The target is an N-acetyltransferase domain-containing protein from Vibrio.

Target sequence: MKTLITERLTLRLVSVEDAPFILELYNQPDFYRFVGDKQIRTLEEAERYIEDNMLRMQELKGVSLLVVETKLEQQPIGICGLVKRDTLTAFDIGYGYLPSAYGKGYAAEAARVVVDFARDEMKIENLVAITNNDNIRSISLLEKLGFQFERVEQTYDNGRTLQLYTMKL

Starting minibinder sequence: SFDRSVRELIELAEREGNAELVAALRRYQANSRKLLAAGQKDPAAEREDAALKAELRRAKKRASPELHKRINRVVFANDPKNGGLQ

The two are predicted to dock like this:
């Protein structure tokens, strides 16, 4: 990944200075519910996660989740980018936003430029995405981008499902 | 650094007397250095990474709850089953 620019947004590589933002984002109720609890509770743990997970993936796989900032205020509002998971062969689009960023079209704007980068610069032939069946915002975004449901990846004890979506580029 | 984080896991496994985890984590660390040093794709090191992660998934089950949690955070943060979802 590299810095990506949209009309209203800058998507940039994370740095350890983003630890306060990562700590805030990764402890949001919606993040726990739809993404999971990464067990990040302190600034030091956030810095370690940035180094060990986010920056390491960029270094080894050439992909990462980027920090999404508004151009107007240079304010971090979320993350968006590509992930490589051990158990999947395709790259995976990932995203998450602070609630204050909801309902402004930022998620779609950021995801579009990530998809375009994957197709045009990385020459990726297809993307996957993983989301829970009750994550209506995520499903709506994926369908708007052109992703289609492919399969249930996992069923949890409470009846929620982890779903896999795909998109040919 | 990731290498430092893995060294800390090894030290914890040593304090717990878990020789199986110590051996697996040392091999994992060495292969992780090889992956980083290659700068490009190394298919043999990538296959070894997968094998070592499978070994660590089995071995961590006998670790203390604290060590198990720290292995997940350092090694398996992006595993979908461990909360590595979008």
């Amino acid at each position: 990944m590299k810095t990506l620019i949209t009309e209203r947004l800058t998507l940039r590589l994370v740095s350890v200075e983003d630890a306060p933002f990562i700590l805030e984002l990764y402890n949001q109720p919606d993040f726990y519910r739809f993404v999971g609890d990464k067990q990040i509770r302190t600034l030091e743990e956030a810095e370690r996660y940035i180094e060990d997970n986010m920056l390491r993936m960029q270094e080894l796989k050439g992909v990462s989740l980027l920090v999404v900032e508004t151009k107007l205020e240079q304010q971090p509002i979320g993350i968006c980018g590509l992930v490589k998971r051990d158990t999947l062969t395709a790259f995976d689009i990932g995203y998450g936003y602070l609630p204050s960023a909801y309902g402004k079209g930022y998620a779609a704007e950021a995801a579009r430029v990530v998809v375009d980068f994957a197709r045009d610069e990385m020459k990726i032939e297809n993307l996957v995405a993983i989301t829970n069946n009750d994550n209506i915002r995520s499903i709506s975004l994926l369908e708007k981008l052109g992703f289609q449901f492919e399969r249930v990846e996992q069923t949890y004890d409470n009846g929620r499902t982890l779903q896999l979506y795909t998109m040919k580029l | 650094s990731f290498d430092r984080s893995v060294r800390e896991l090894i030290e914890l496994a040593e304090r717990e007397g878990n020789a199986e985890l110590v051996a697996a984590l040392r091999r994992y660390q060495a292969n992780s250095r090889k992956l980083l040093a290659a700068g490009q794709k190394d298919p043999a090191a990538e296959r070894e990474d997968a094998a070592l992660k499978a070994e660590l998934r089995r071995a961590k089950k006998r670790a203390s709850p604290e060590l198990h949690k720290r292995i997940n955070r350092v090694v398996f943060a992006n595993d979908p089953k461990n909360g590595g979802l979008q």

All structures and outcomes here are computed predictions, and none has been tested by experiment.

## Candidate 1: L85S

What happens when L85S puts a small polar residue in the binder's C-terminal loop? The candidate ranks about the same, so the starting design remains the parent sequence. Leucine rests against target I130, whereas serine hydrogen bonds to target R85. Binder P80 takes over the I130 contact and the backbone of binder N78 bonds to R85, which may offset the lost packing.

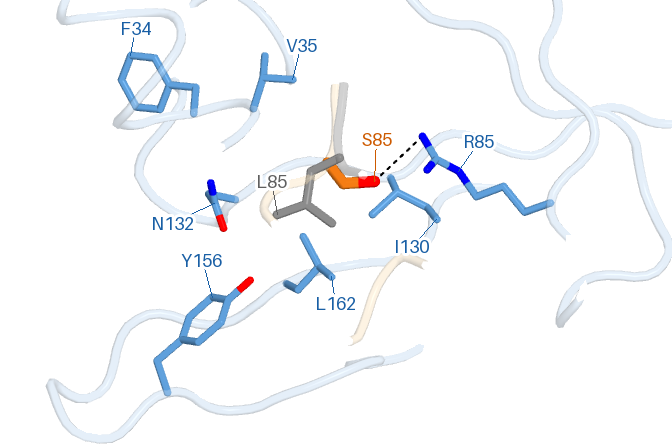
L85S near target R85 and I130, with the old side chain gray, the new one orange and target residues blue. Only one of the repeated predictions is pictured each time, with dashes for its possible hydrogen bonds; a bond that most other predictions lack is treated as absent in the text.

## Candidate 2: E8D/G84Q

How does the binder fare with E8D/G84Q, which shortens an acid in helix 1 and enlarges a loop glycine? It ranks lower and is set aside. D8 preserves the salt bridge to target R48. G84 only grazes target V35 and R85, while Q84 lies against G94 and Y95 and makes a backbone hydrogen bond to N135. These added contacts do not explain the decline.

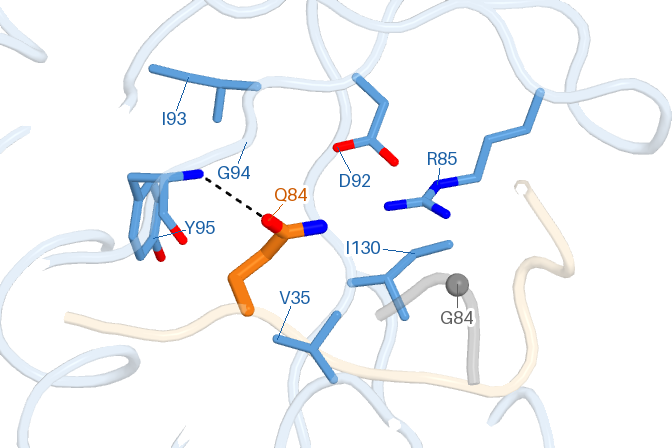
G84Q near target V35, R85, G94 and Y95, with the old binder laid onto the new pose.

## Candidate 3: Q40M

Does Q40M, a hydrophobic replacement in a binder loop, make a difference? The ranking hardly moves, and the parent sequence stays. Neither side chain holds a steady contact with the target, which probably explains the tolerance, although binder R57 loses its salt bridge to target D86.

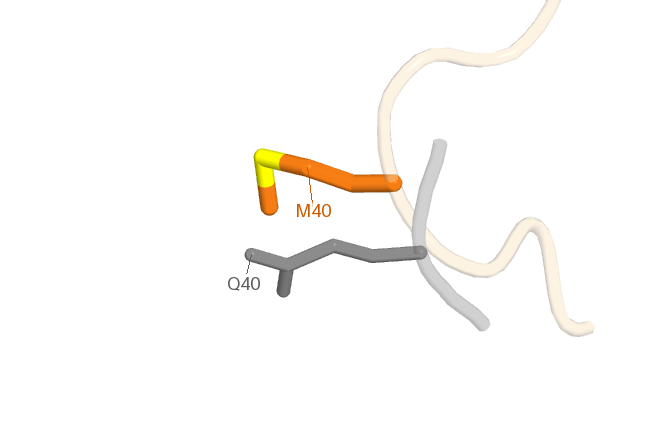
Q40M, with no target residue close enough to be drawn.

## Candidate 4: F2Y/P80L

What comes of F2Y/P80L, which adds a hydroxyl in helix 1 and replaces a proline in the C-terminal loop? This candidate is expected to be a stronger binder and becomes the parent sequence. Y2 meets target D52 and R56 just as phenylalanine does. P80 leans only on target R85, but L80 also reaches L88, I130, E153 and L162.

Elsewhere, binder N78 trades its contact with target M57 for a backbone hydrogen bond to R85, and binder R57 loses its bridge to target D86. Leucine covering a largely hydrophobic patch is a plausible source of the gain, but the paired mutations cannot be credited separately.

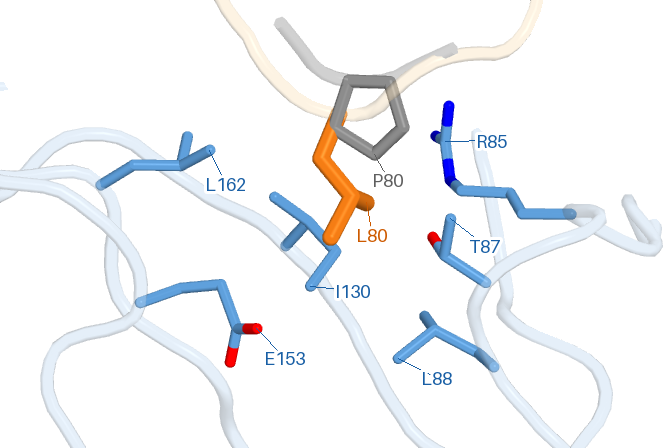
P80L among target R85, L88, I130, E153 and L162.

## Candidate 5: K53T

What does K53T do in helix 3 of the binder? It lowers the ranking, so lysine stays. K53 lies against target D86 and forms a salt bridge with it, while the short, neutral threonine finds no lasting partner. Losing that pairing seems to outweigh new contacts from binder L85 and Q86 to target L65 and Y95, respectively.

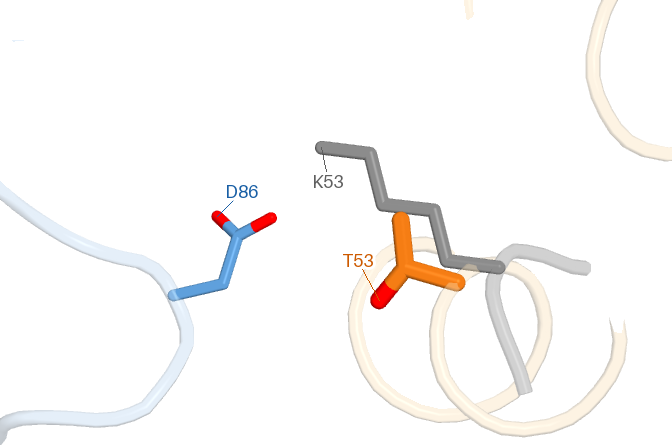
K53T beside target D86.

## Candidate 6: K53I/L80I

How do the isoleucines of K53I/L80I suit helix 3 and the C-terminal loop? A weaker binder is expected, and neither is kept. I53 merely brushes target D86 and cannot pair with its charge. I80 retains most of leucine's contacts but misses target L162. Either loss could matter, despite new contacts made by binder L85 and Q86.

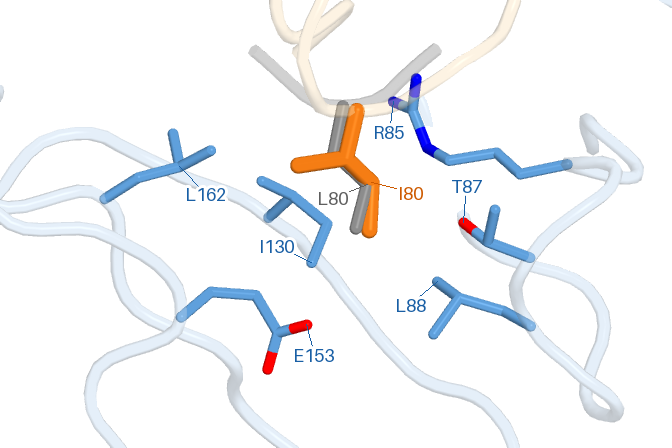
L80I among target R85, L88, I130, E153 and L162.

## Candidate 7: E8S/K53N

What if E8S/K53N replaces charges in helices 1 and 3 with neutral polar groups? The candidate ranks far lower and is dropped. S8 lets go of target R48, and binder N53 offers target D86 a hydrogen bond in place of a salt bridge. Binder R57 regains its bridge to D86, apparently without making up the difference. Removing both original charge pairs together may account for the size of the fall.

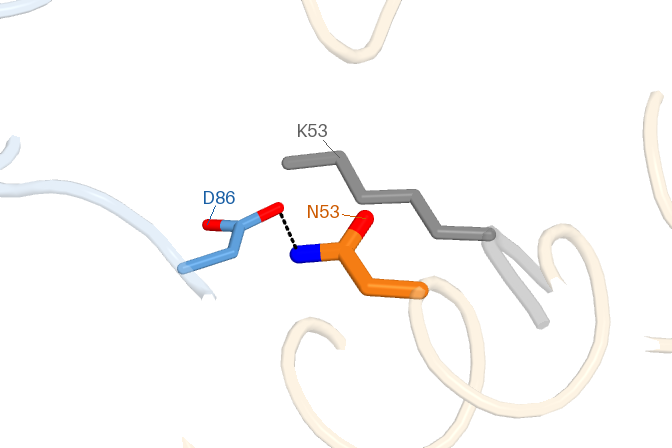
K53N beside target D86.

## Candidate 8: E8K

How does the binder respond to the charge reversal E8K in helix 1? It ranks level with the parent sequence, which is retained. The salt bridge to target R48 disappears and the pose shifts, so binder R4 no longer sits near the like-charged R48, and binder Q40 hydrogen bonds to the backbone of target K61. The bridge appears dispensable, at least when the binder can settle differently.

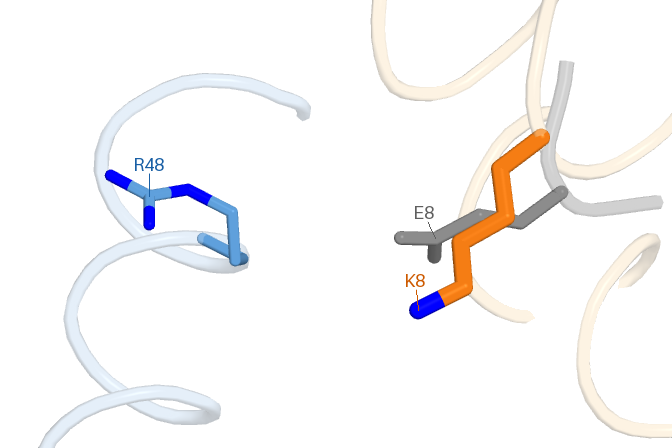
E8K beside target R48.

## Candidate 9: L80G

What follows when L80G removes a side chain from the C-terminal loop? The candidate is expected to be a weaker binder, and leucine remains. Glycine makes a backbone hydrogen bond to target R85 but gives up the packing around L88, I130 and L162. The pose also moves, separating binder Q40 from target L60. This supports the inference that nonpolar bulk at position 80 is useful.

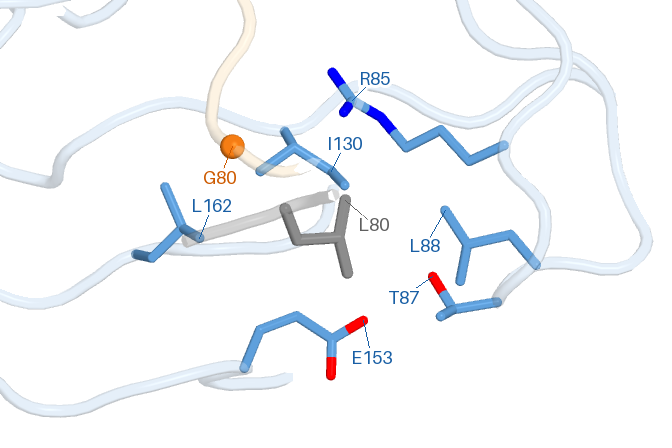
L80G among target R85, L88, I130, E153 and L162.

## Candidate 10: K81W

Does the large aromatic ring of K81W suit the next loop position? The design ranks lower and is not carried forward. Lysine only skims target Q154 and Y156, whereas tryptophan settles against F31, V35, L65 and I79 and makes a backbone hydrogen bond to R85. Binder N78 loses its own bond to R85, so the new packing may come at the price of a rearranged loop.

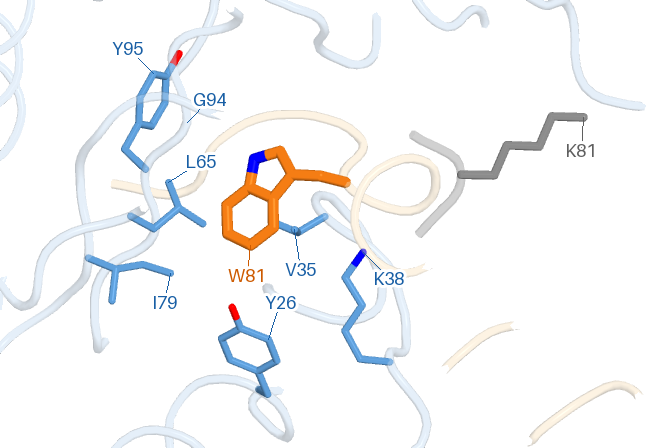
K81W near target V35, L65 and I79, with the old binder laid onto the new pose.

## Candidate 11: Y2Q

What is the effect of Y2Q, which exchanges a ring for an amide at the start of helix 1? The candidate ranks higher and becomes the new parent sequence. Glutamine still lies against target D52 and R56, though the backbone hydrogen bond to D52 is gone. Binder S32 gains a hydrogen bond to R56, and binder R57 bridges to target D86 again. A flexible polar side chain may fit this charged surface better than a ring.

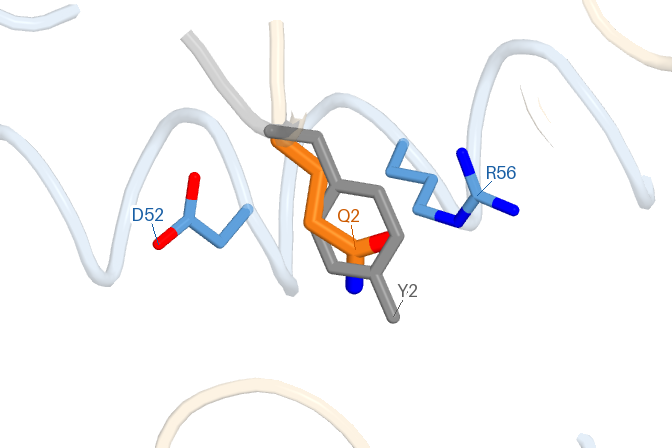
Y2Q beside target D52 and R56.

## Candidate 12: K53P/A77L

Where does K53P/A77L, in helix 3 and the C-terminal loop, leave the binder? It ranks far lower and is discarded. In the parent sequence, K53 pairs with target D86, while A77 touches target Y49 and makes a backbone hydrogen bond to K38. The mutant cannot be placed reliably, so its contacts are unknown. Proline may disrupt the helix, and leucine may crowd a site that fits alanine.

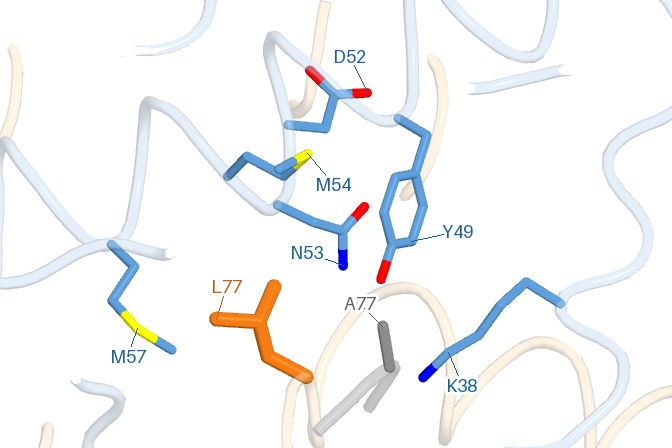
A77L near target K38, Y49 and N53.

## Candidate 13: L85Y

What does L85Y change near the binder's C-terminus? Predicted binding is about the same, so the parent sequence keeps leucine. Both residues sit against target V35, L65 and G94, with tyrosine exchanging Y95 for V83. Binder S1 and Q2 also gain backbone hydrogen bonds to target E51 and D52, respectively. The hydrophobic surface seems to accept either side chain.

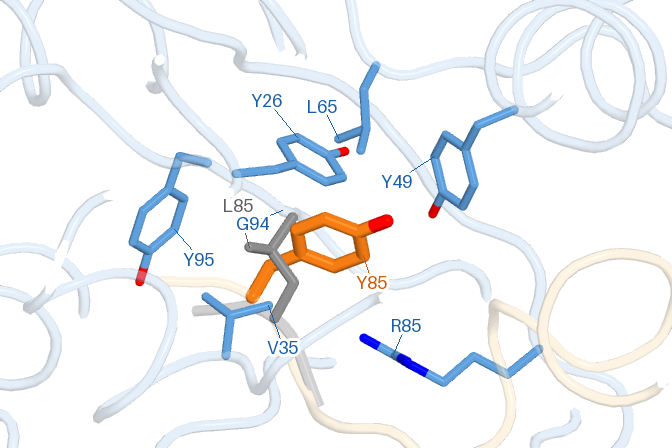
L85Y among target V35, L65, G94 and Y95.

## Candidate 14: R73E

How does a charge reversal in helix 4, R73E, play out? A much weaker binder is expected, and arginine stays. R73 rests on target Q39, hydrogen bonds to its backbone and forms a salt bridge with E45. Glutamate makes only glancing contact with target Q39 and N53. It cannot donate that hydrogen bond and probably repels E45. Binder R70 also ends up near the like-charged target R48, and binder K53 and A77 lose packing.

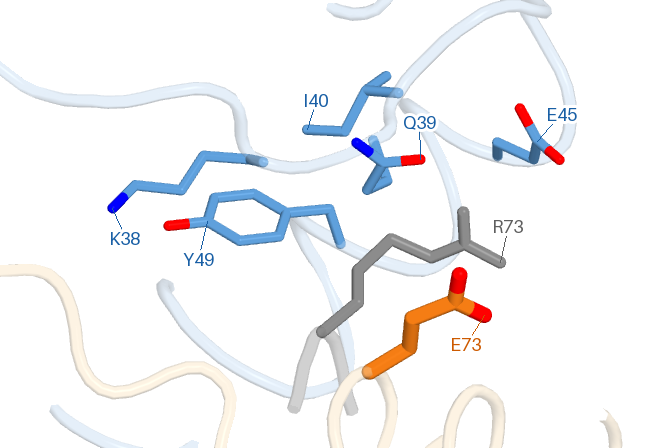
R73E near target Q39, E45 and Y49.

## Candidate 15: N78S/D79L

What happens when N78S/D79L alters neighbours in the C-terminal loop? The ranking falls sharply, and the parent sequence is unchanged. Before the mutations, N78 makes a backbone hydrogen bond to target R85, and D79 lies near the like-charged target D86. Removing that repulsion might seem helpful, but no dependable pose emerges. The loop may need these residues for its shape, though contacts cannot tell which mutation is responsible.

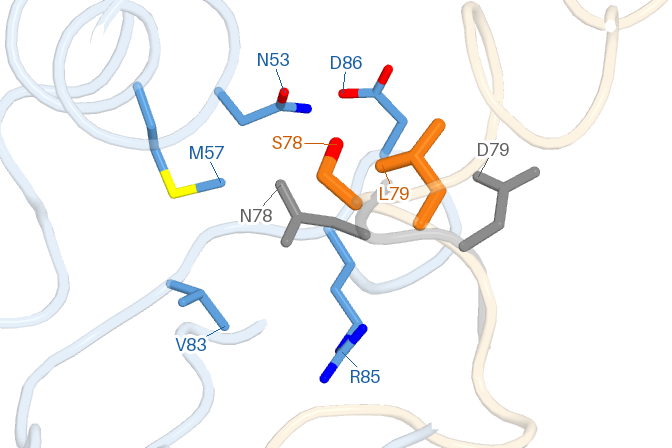
N78S/D79L near target V83, R85 and D86.

## Candidate 16: E8D

What does E8D do on its own in helix 1? It ranks about even with the parent sequence and is not adopted. The shorter acid still bridges to target R48, and binder Q2 adds a hydrogen bond to the backbone of target D52. This points to G84Q as the likelier cause of the decline in candidate 2, although that parent sequence differs.

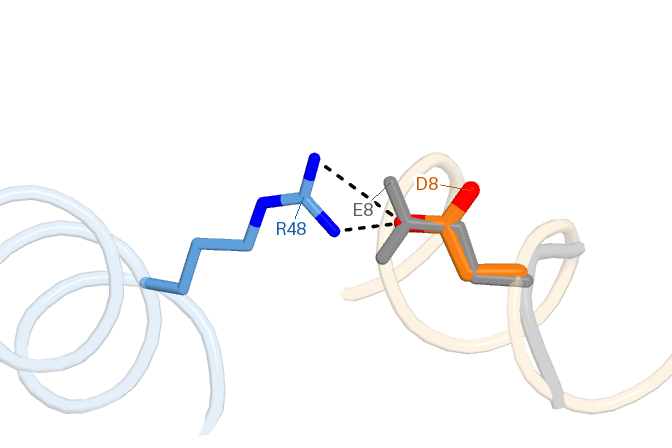
E8D beside target R48.

## The design and its interface

The best design overall is candidate 11, which carries F2Q/P80L relative to the start and ranks far higher, with a confidently predicted interface.

Final sequence: SQDRSVRELIELAEREGNAELVAALRRYQANSRKLLAAGQKDPAAEREDAALKAELRRAKKRASPELHKRINRVVFANDLKNGGLQ

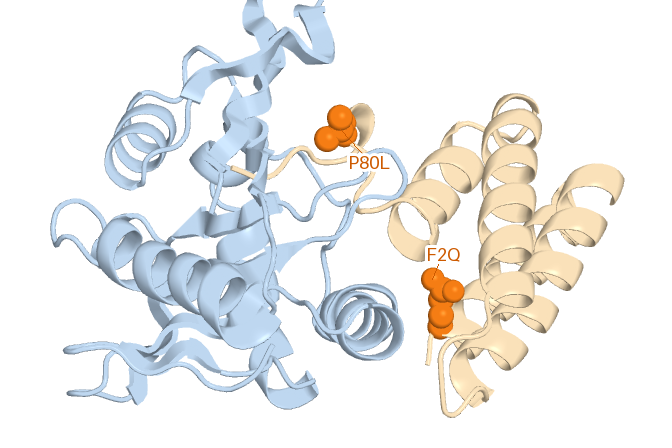
The whole final complex, with the target pale blue, the binder pale orange and the side chains of F2Q/P80L as orange spheres.

The predictions favor a binder whose C-terminal loop covers the target's hydrophobic patches while its helices supply complementary charges. In the loop, that means leucine at position 80 against target R85 and I130, and leucine or tyrosine at 85 near target V35 and L65, although serine there is tolerated in the starting design. On the helices, it means K53 facing target D86, R73 facing target Q39 and E45, and a polar glutamine at position 2 beside target D52 and R56. Binder positions 8 and 40 tolerate the single mutations tried.

The predictions disfavor removing the positive charge at binder position 53, reversing it at 73, stripping the side chain from 80 or placing tryptophan at 81. More tentatively, since the evidence comes from paired mutations, they favor leaving binder A77, N78, D79 and G84 as they are.